Editing a nanobody against a bacterial DUF7660 protein

The starting design is a nanobody that sits across loops and helices of a bacterial DUF7660 domain-containing protein. Structures and binding outcomes alike come from a predictive model, and none has been measured.

Target sequence: MKLHDLLESVTDEQSFLAFVEALREDREIDATAEKASPSSPYGPTQGGWENVTIESFLESACSWAEDTGFGESQNLSDASPWRKFATFLYLGKIYE

Starting nanobody, numbered sequentially rather than by an antibody scheme: QVQLVESGGGLVQAGDSLRLACAASGITSSIGAMGWFRQAPGKEREYIARINGSGSRTYYADSVKGRYTISRDNAKNTAYLQMNSLKPEDTANYYCAARIRRRSPFEEESKTYWGQGTQVTVSS

Predicted structure:
Amino acid sequence: MKLHDLLESVTDEQSFLAFVEALREDREIDATAEKASPSSPYGPTQGGWENVTIESFLESACSWAEDTGFGESQNLSDASPWRKFATFLYLGKIYE
Amino acid sequence: QVQLVESGGGLVQAGDSLRLACAASGITSSIGAMGWFRQAPGKEREYIARINGSGSRTYYADSVKGRYTISRDNAKNTAYLQMNSLKPEDTANYYCAARIRRRSPFEEESKTYWGQGTQVTVSS
Repeated sequence: MKLHDLLESVTDEQSFLAFVEALREDREIDATAEKASPSSPYGPTQGGWENVTIESFLESACSWAEDTGFGESQNLSDASPWRKFATFLYLGKIYE
Repeated sequence: QVQLVESGGGLVQAGDSLRLACAASGITSSIGAMGWFRQAPGKEREYIARINGSGSRTYYADSVKGRYTISRDNAKNTAYLQMNSLKPEDTANYYCAARIRRRSPFEEESKTYWGQGTQVTVSS
């Protein structure tokens, strides 16, 4: 299961919820791997998570939205709201 | 490309303060997290501090917590490390690091850019 493939498939409520479930699972897998072999505190975790608290995840997603015009600068202006919201959440994982 | 240049190092006495600066140039709009590391002779490079892209969150290694403060001025593309209550154990070459932020899910994971370092020597 590839998270970015699911993201590309988001077009409606059903595919959005499937993506969110995959994101949750991705976080659980990452947390387990980090418990076994912790990564450097400077970089992301083994699974690519930059933000590992609810607060930092939400703050980073909002910062991305502010910085990019909710993805306008990344060619998301015409994407469905479902795709935009899924991208917003994914950026909560990776944005710093 | 991003280039990082550290400054502000020097010889000081125990108890003194020193402020390091790291000026970034090049494609600086893409810079996310910035950080400081240090390396004493014969030791591995040690993480010191990290600041996120907006400057809203800072993180510190236990060895310097309470004594060092990281900050950034994004208008100048510069990060700072304020070092207070310096000890001889803080003697090291101090390196600035910067990571490129990802603005889309499909960008490759960012690489870390490193400066050349600035020497801090704390005499007893």

The binder's F37, Y47, R50, A97 and R99 gather around Y42 in a target loop. Binder arginines 50, 57, 99 and 101 form salt bridges with the target's acidic side chains, while P105 and F106 in CDR3 rest against its helices. Each round edits the parent sequence, the best binder so far.

The first round is R57N/R99K. In CDR2, R57 bonds to target N51, S60 and E59; in CDR3, R99 lies against target Y42 and pairs with E50 and E96. Predicted affinity falls. Lysine keeps its salt bridges, but asparagine only grazes target S56. Losing the charge pair with E59 may be the cost, though the edits cannot be separated.

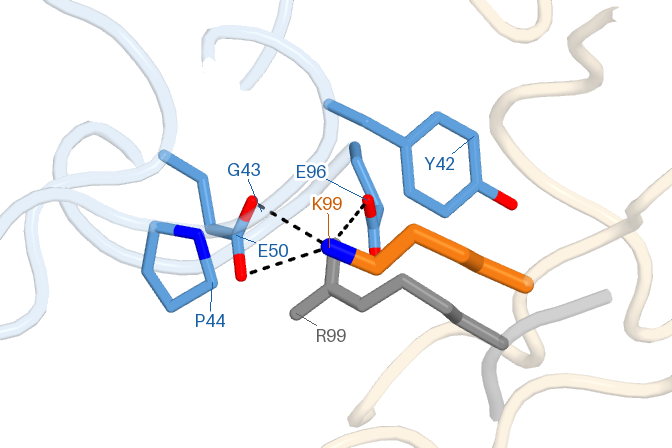
R99K near target Y42, E50 and E96, with the old side chain gray, the new one orange and the target blue. Only one of the repeated predictions is pictured each time, with dashes for its possible hydrogen bonds; the text goes by what most predictions agree on, which may be fewer bonds.

Round two, I100L, changes a CDR3 residue with no stable target contact. Predicted affinity rises, and the edit is carried forward. Leucine makes no stable contact either, but binder R99 gains a hydrogen bond to target Y42's backbone and binder R103 meets target T68. The benefit is probably indirect, through loop shape.

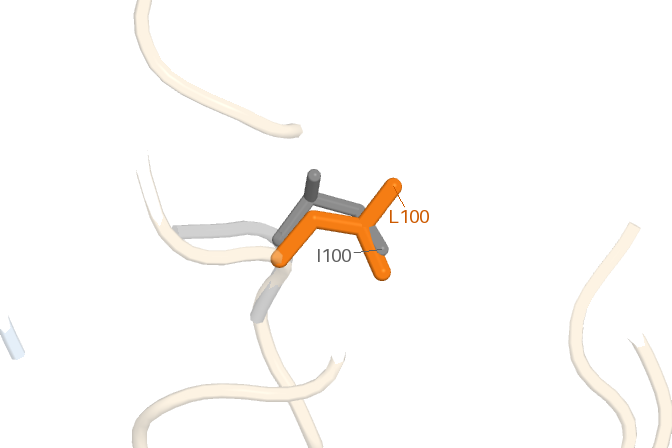
I100L, with no target residue close enough to draw.

R99S/R103P replaces the arginine at target Y42 and E50, along with a CDR3 arginine that touches target T68 and Q74 and bonds through its backbone to W64. The variant scores far below the parent sequence in silico, and the model cannot place it reliably. Proline restricts the backbone and lacks an amide hydrogen, so it may disrupt the W64 bond, but neither edit is isolated here.

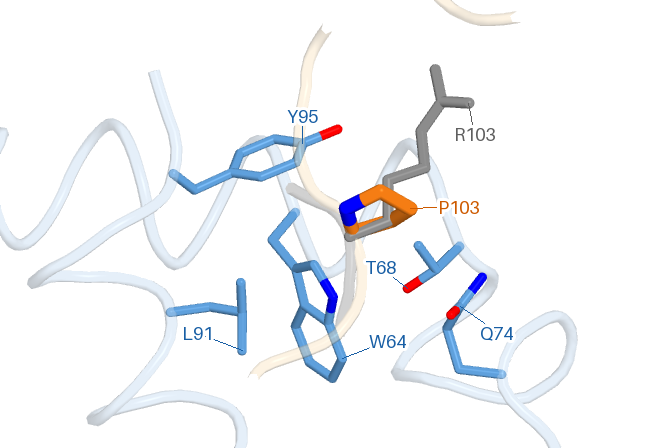
R103P near target W64, T68 and Q74.

Next comes R101I, in CDR3, where arginine pairs with target D67 and hydrogen-bonds to Y95 and the E96 backbone. Predicted affinity is much lower. Isoleucine retains only nonpolar contact with Y95, which suggests that this acidic spot needs a charged, hydrogen-bonding partner.

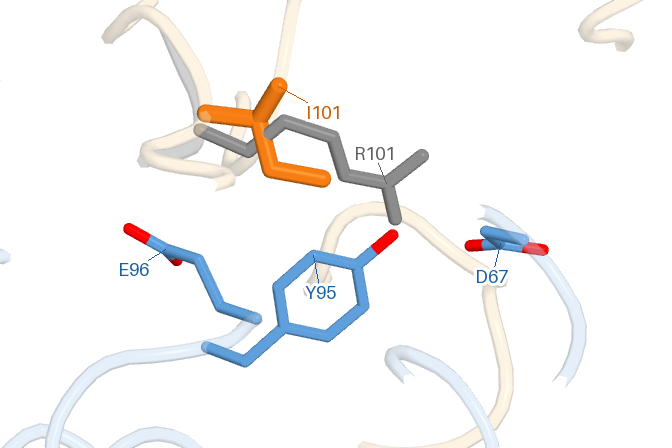
R101I near target D67, Y95 and E96.

G53Q adds a side chain to a CDR2 glycine that brushes target E96. The design is far less likely to bind, by the model, and no reliable placement emerges. There may be no room for glutamine, or the turn may need glycine's flexibility.

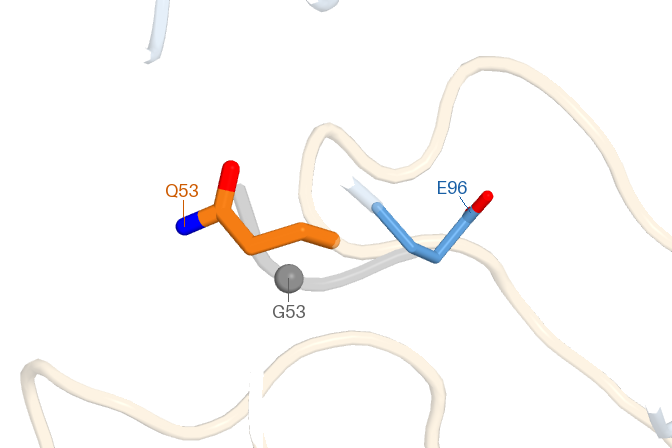
G53Q beside target E96.

G35P/T112I alters CDR1 and CDR3 residues at the fringe of target Y42. Predicted affinity falls sharply. Proline has no lasting target contact, isoleucine remains marginal, and binder R57 loses its salt bridge to target E59. Proline might distort its strand, although isoleucine could also contribute.

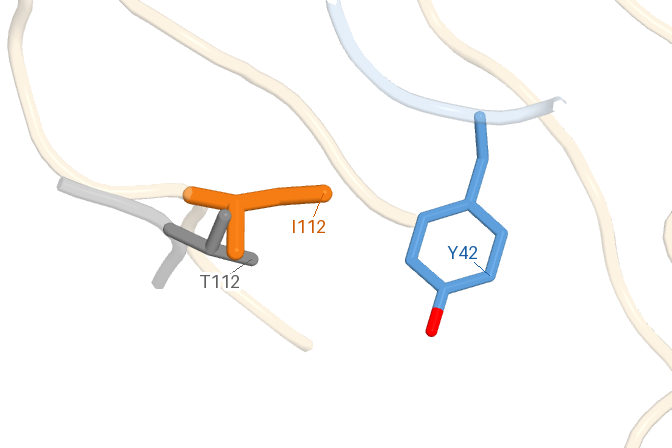
T112I beside target Y42.

In round seven, S54R replaces a CDR2 serine that just reaches target E59. It outperforms the parent sequence in silico and is kept. Arginine hydrogen-bonds to target S63 and forms salt bridges with E66 and D67. Its length and charge appear to recruit more of this acidic helix.

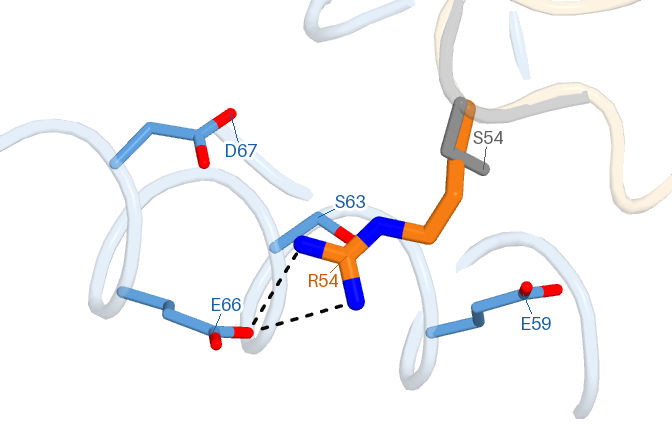
R54 in place of serine, near target E59, S63, E66 and D67.

A33T/R50K follows. In CDR1, A33 touches target E96; in CDR2, R50 bonds to the backbone of target P41 and Y42 and pairs with E50 and E96. Predicted affinity is higher, and both edits join the parent sequence. Threonine contacts Y42 and hydrogen-bonds to E96, while lysine keeps the backbone bonds but gives up the salt bridges. Binder R99 now pairs with E96. The new bonds may outweigh those lost, but the credit belongs to the pair.

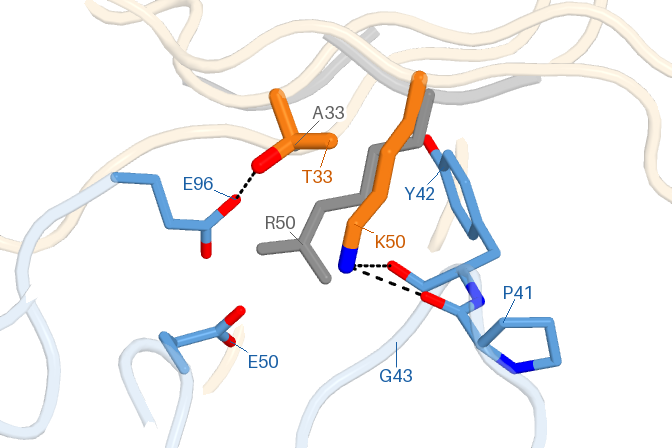
A33T/R50K near target P41, Y42, E50 and E96.

R57P removes the arginine lying along target E55 and S56 and paired with E59. Predicted affinity drops steeply. Proline scarcely reaches E59, and binder R54 shifts toward that residue, losing target D67. As with asparagine, the missing reach and charge are a likely cause, perhaps compounded by backbone strain.

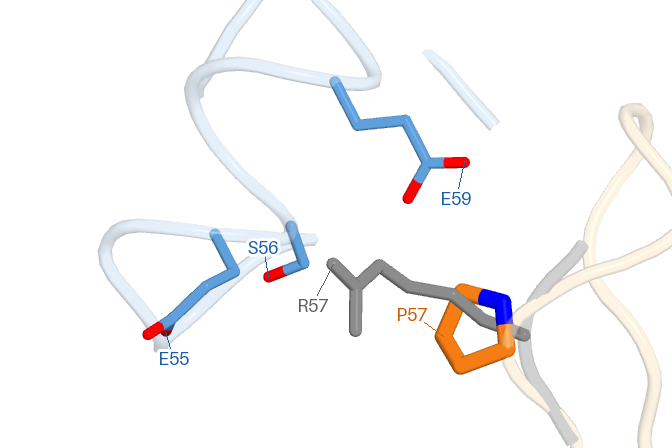
R57P near target E55, S56 and E59.

R103L returns to the residue touching target W64, T68 and Q74. Predicted affinity is about the same, so the parent sequence stays. Leucine preserves the backbone bond and the other contacts and adds target Y95. Positive charge seems dispensable here.

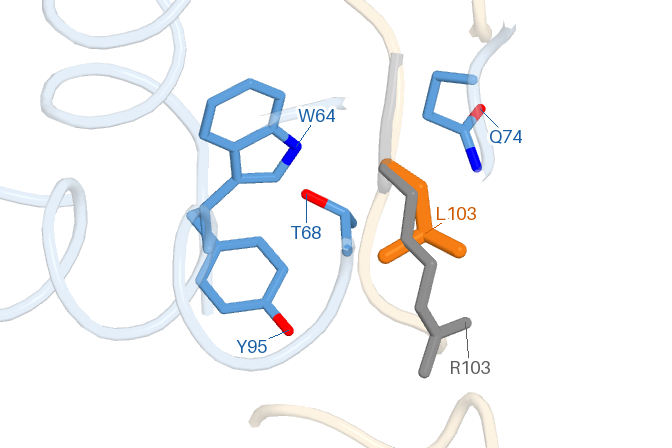
R103L near target W64, T68, Q74 and Y95.

Round eleven, T33G, strips away the threonine contacting target Y42 and E96. The variant is less likely to bind, by the model. Glycine makes a backbone bond to Y42 but loses the bonds to E96, suggesting that threonine's hydroxyl and modest bulk are useful.

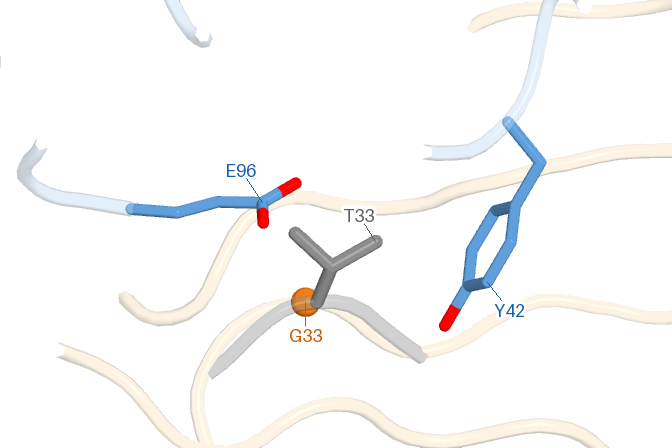
T33G near target Y42 and E96.

R102Y changes a CDR3 arginine resting against target I94. It underperforms badly in silico. Tyrosine still touches I94, but binder R103 no longer lies against target T68 and Q74, and binder R54 loses target D67. The ring may displace the loop, though the local contact does not explain so large a loss.

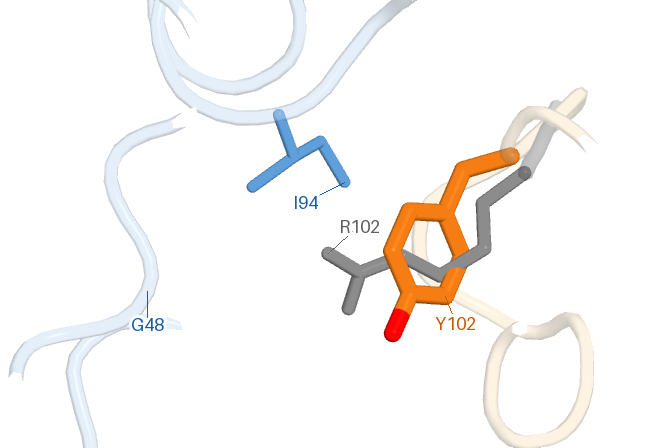
R102Y near target G48 and I94.

With F106Q, a CDR3 ring lying against target H4 and E8 becomes an amide. Predicted affinity holds roughly steady, and the edit is not kept. Glutamine touches and hydrogen-bonds to H4, so an aromatic side chain appears optional.

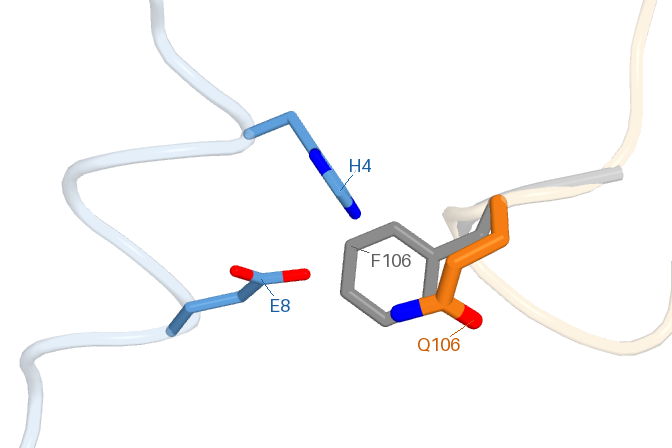
F106Q near target H4 and E8.

S56P/R99K replaces the CDR2 serine hydrogen-bonded to target E59 and the arginine at target Y42, E50 and E96. Predicted affinity is lower. Lysine again keeps its salt bridges, whereas proline loses the E59 bond. That loss is a plausible reason, but lysine may share the blame.

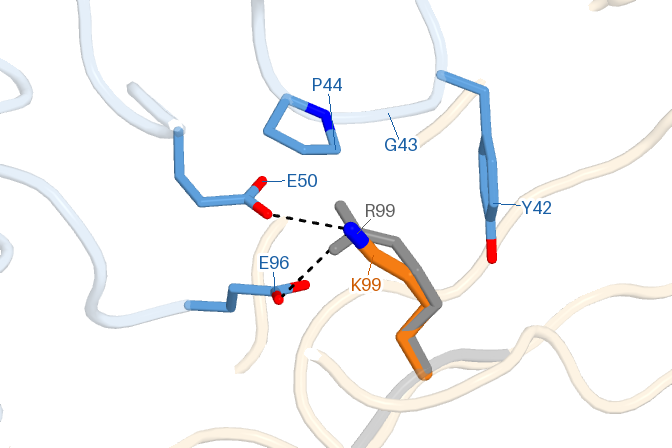
R99K near target Y42, E50 and E96.

Round fifteen takes R99S alone, removing the side chain paired with target E50 and E96. It scores about level with the parent sequence in silico and is not adopted. Serine hydrogen-bonds to target Y42, perhaps offsetting the lost salt bridges. This points toward R103P in the earlier R99S/R103P result, although the parent sequence has since changed.

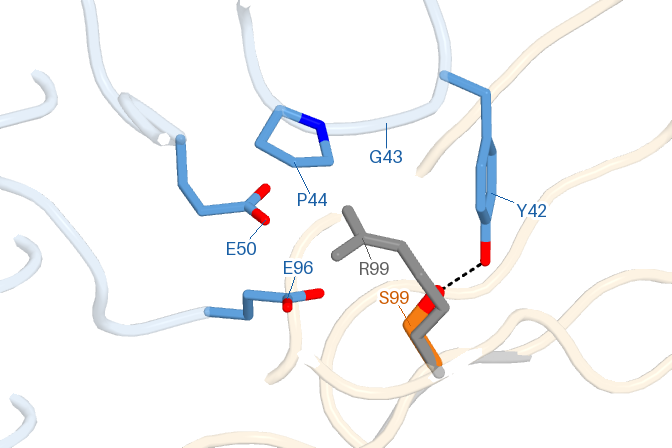
R99S near target Y42, E50 and E96.

N52Y/R103E changes a CDR2 asparagine loosely touching target E59 and E96, plus the arginine at target W64, T68 and Q74. Predicted affinity falls a long way. Tyrosine bonds to target E50 and N51, and glutamate keeps the old contacts and adds a bond to Q74, but binder R54 loses its bond to target S63. Crowding by the ring or negative charge near an acidic surface could be responsible.

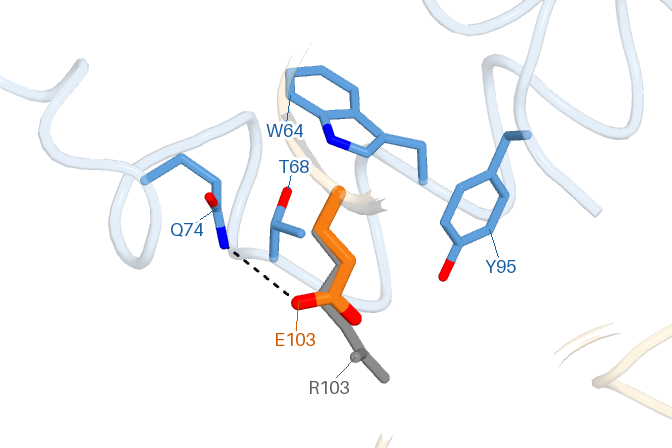
R103E near target W64, T68 and Q74.

R103S shortens that same arginine at target W64, T68 and Q74. Predicted affinity is essentially unchanged, and the parent sequence stands. Serine loses T68 but retains Q74 and the backbone bond to W64. Together with leucine, it suggests that the backbone matters more here than side-chain size.

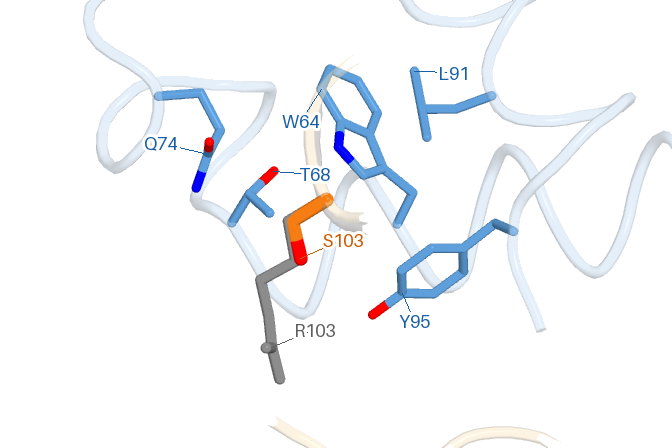
R103S near target W64, T68 and Q74.

S56V/R102V puts valine in place of both the serine bonded to target E59 and the arginine against target I94. The pair scores below the parent sequence in silico. The valines still touch those residues, but valine cannot reproduce serine's hydrogen bond, and binder R103 loses target T68. Either edit could account for the decline.

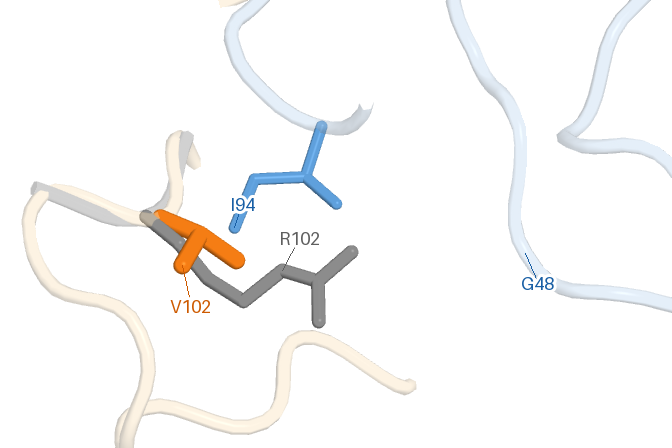
R102V near target G48 and I94.

G32L/S56N changes a CDR1 glycine skimming target E96 and the serine bonded to target E59. Predicted affinity is far lower. Asparagine preserves the E59 bond, leucine finds no stable contact, and binder T33 and G53 lose their backbone bonds to E96. Leucine may reshape CDR1, though it is not tested alone.

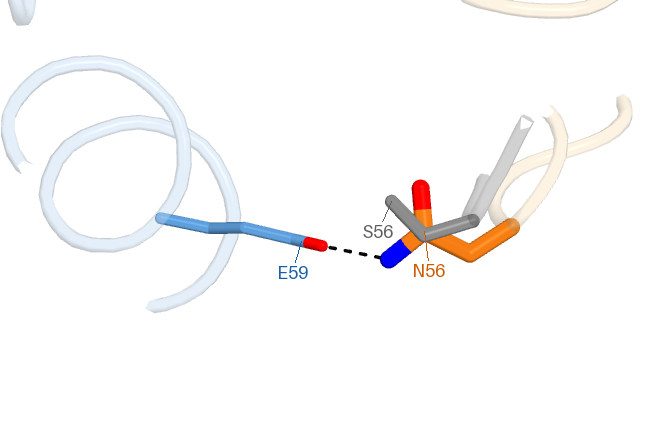
S56N beside target E59.

The best design carries A33T/R50K/S54R/I100L. Its predicted affinity is far higher than the starting design's, and the model is confident in its interface.

Final sequence: QVQLVESGGGLVQAGDSLRLACAASGITSSIGTMGWFRQAPGKEREYIAKINGRGSRTYYADSVKGRYTISRDNAKNTAYLQMNSLKPEDTANYYCAARLRRRSPFEEESKTYWGQGTQVTVSS

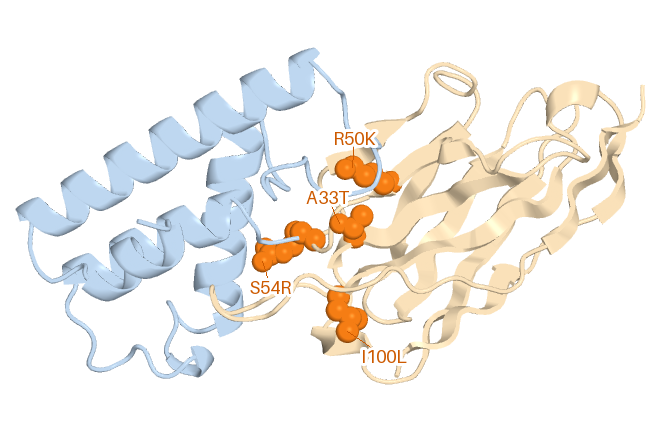
The final complex, with the target pale blue, the binder pale orange and side chains that differ from the start as orange spheres.

The predictions favor a binder that offers long, positive side chains to the target's acidic helix: R57 for target E59, R54 for E66 and D67, and R101 for D67 and nearby Y95. They also favor enclosing target Y42 and hydrogen-bonding to E96, with binder T33 and K50 together and glycine at 53. Leucine at binder position 100 seems to help indirectly, and arginine is the best residue tried at 102. The binder's F37 and Y47 against target Y42, and its P105 against target L7, T87, Y90 and L91, supply nonpolar contacts but are untested.

Binder positions 99, 103 and 106 are more forgiving, accepting serine, leucine or serine, and glutamine respectively. The predictions argue against removing the charge at 57 or 101, adding bulk at 53, or placing tyrosine at 102. Every variant with a new proline fares worse, as does every one replacing binder G32, N52 or S56, although most of that evidence comes from paired edits.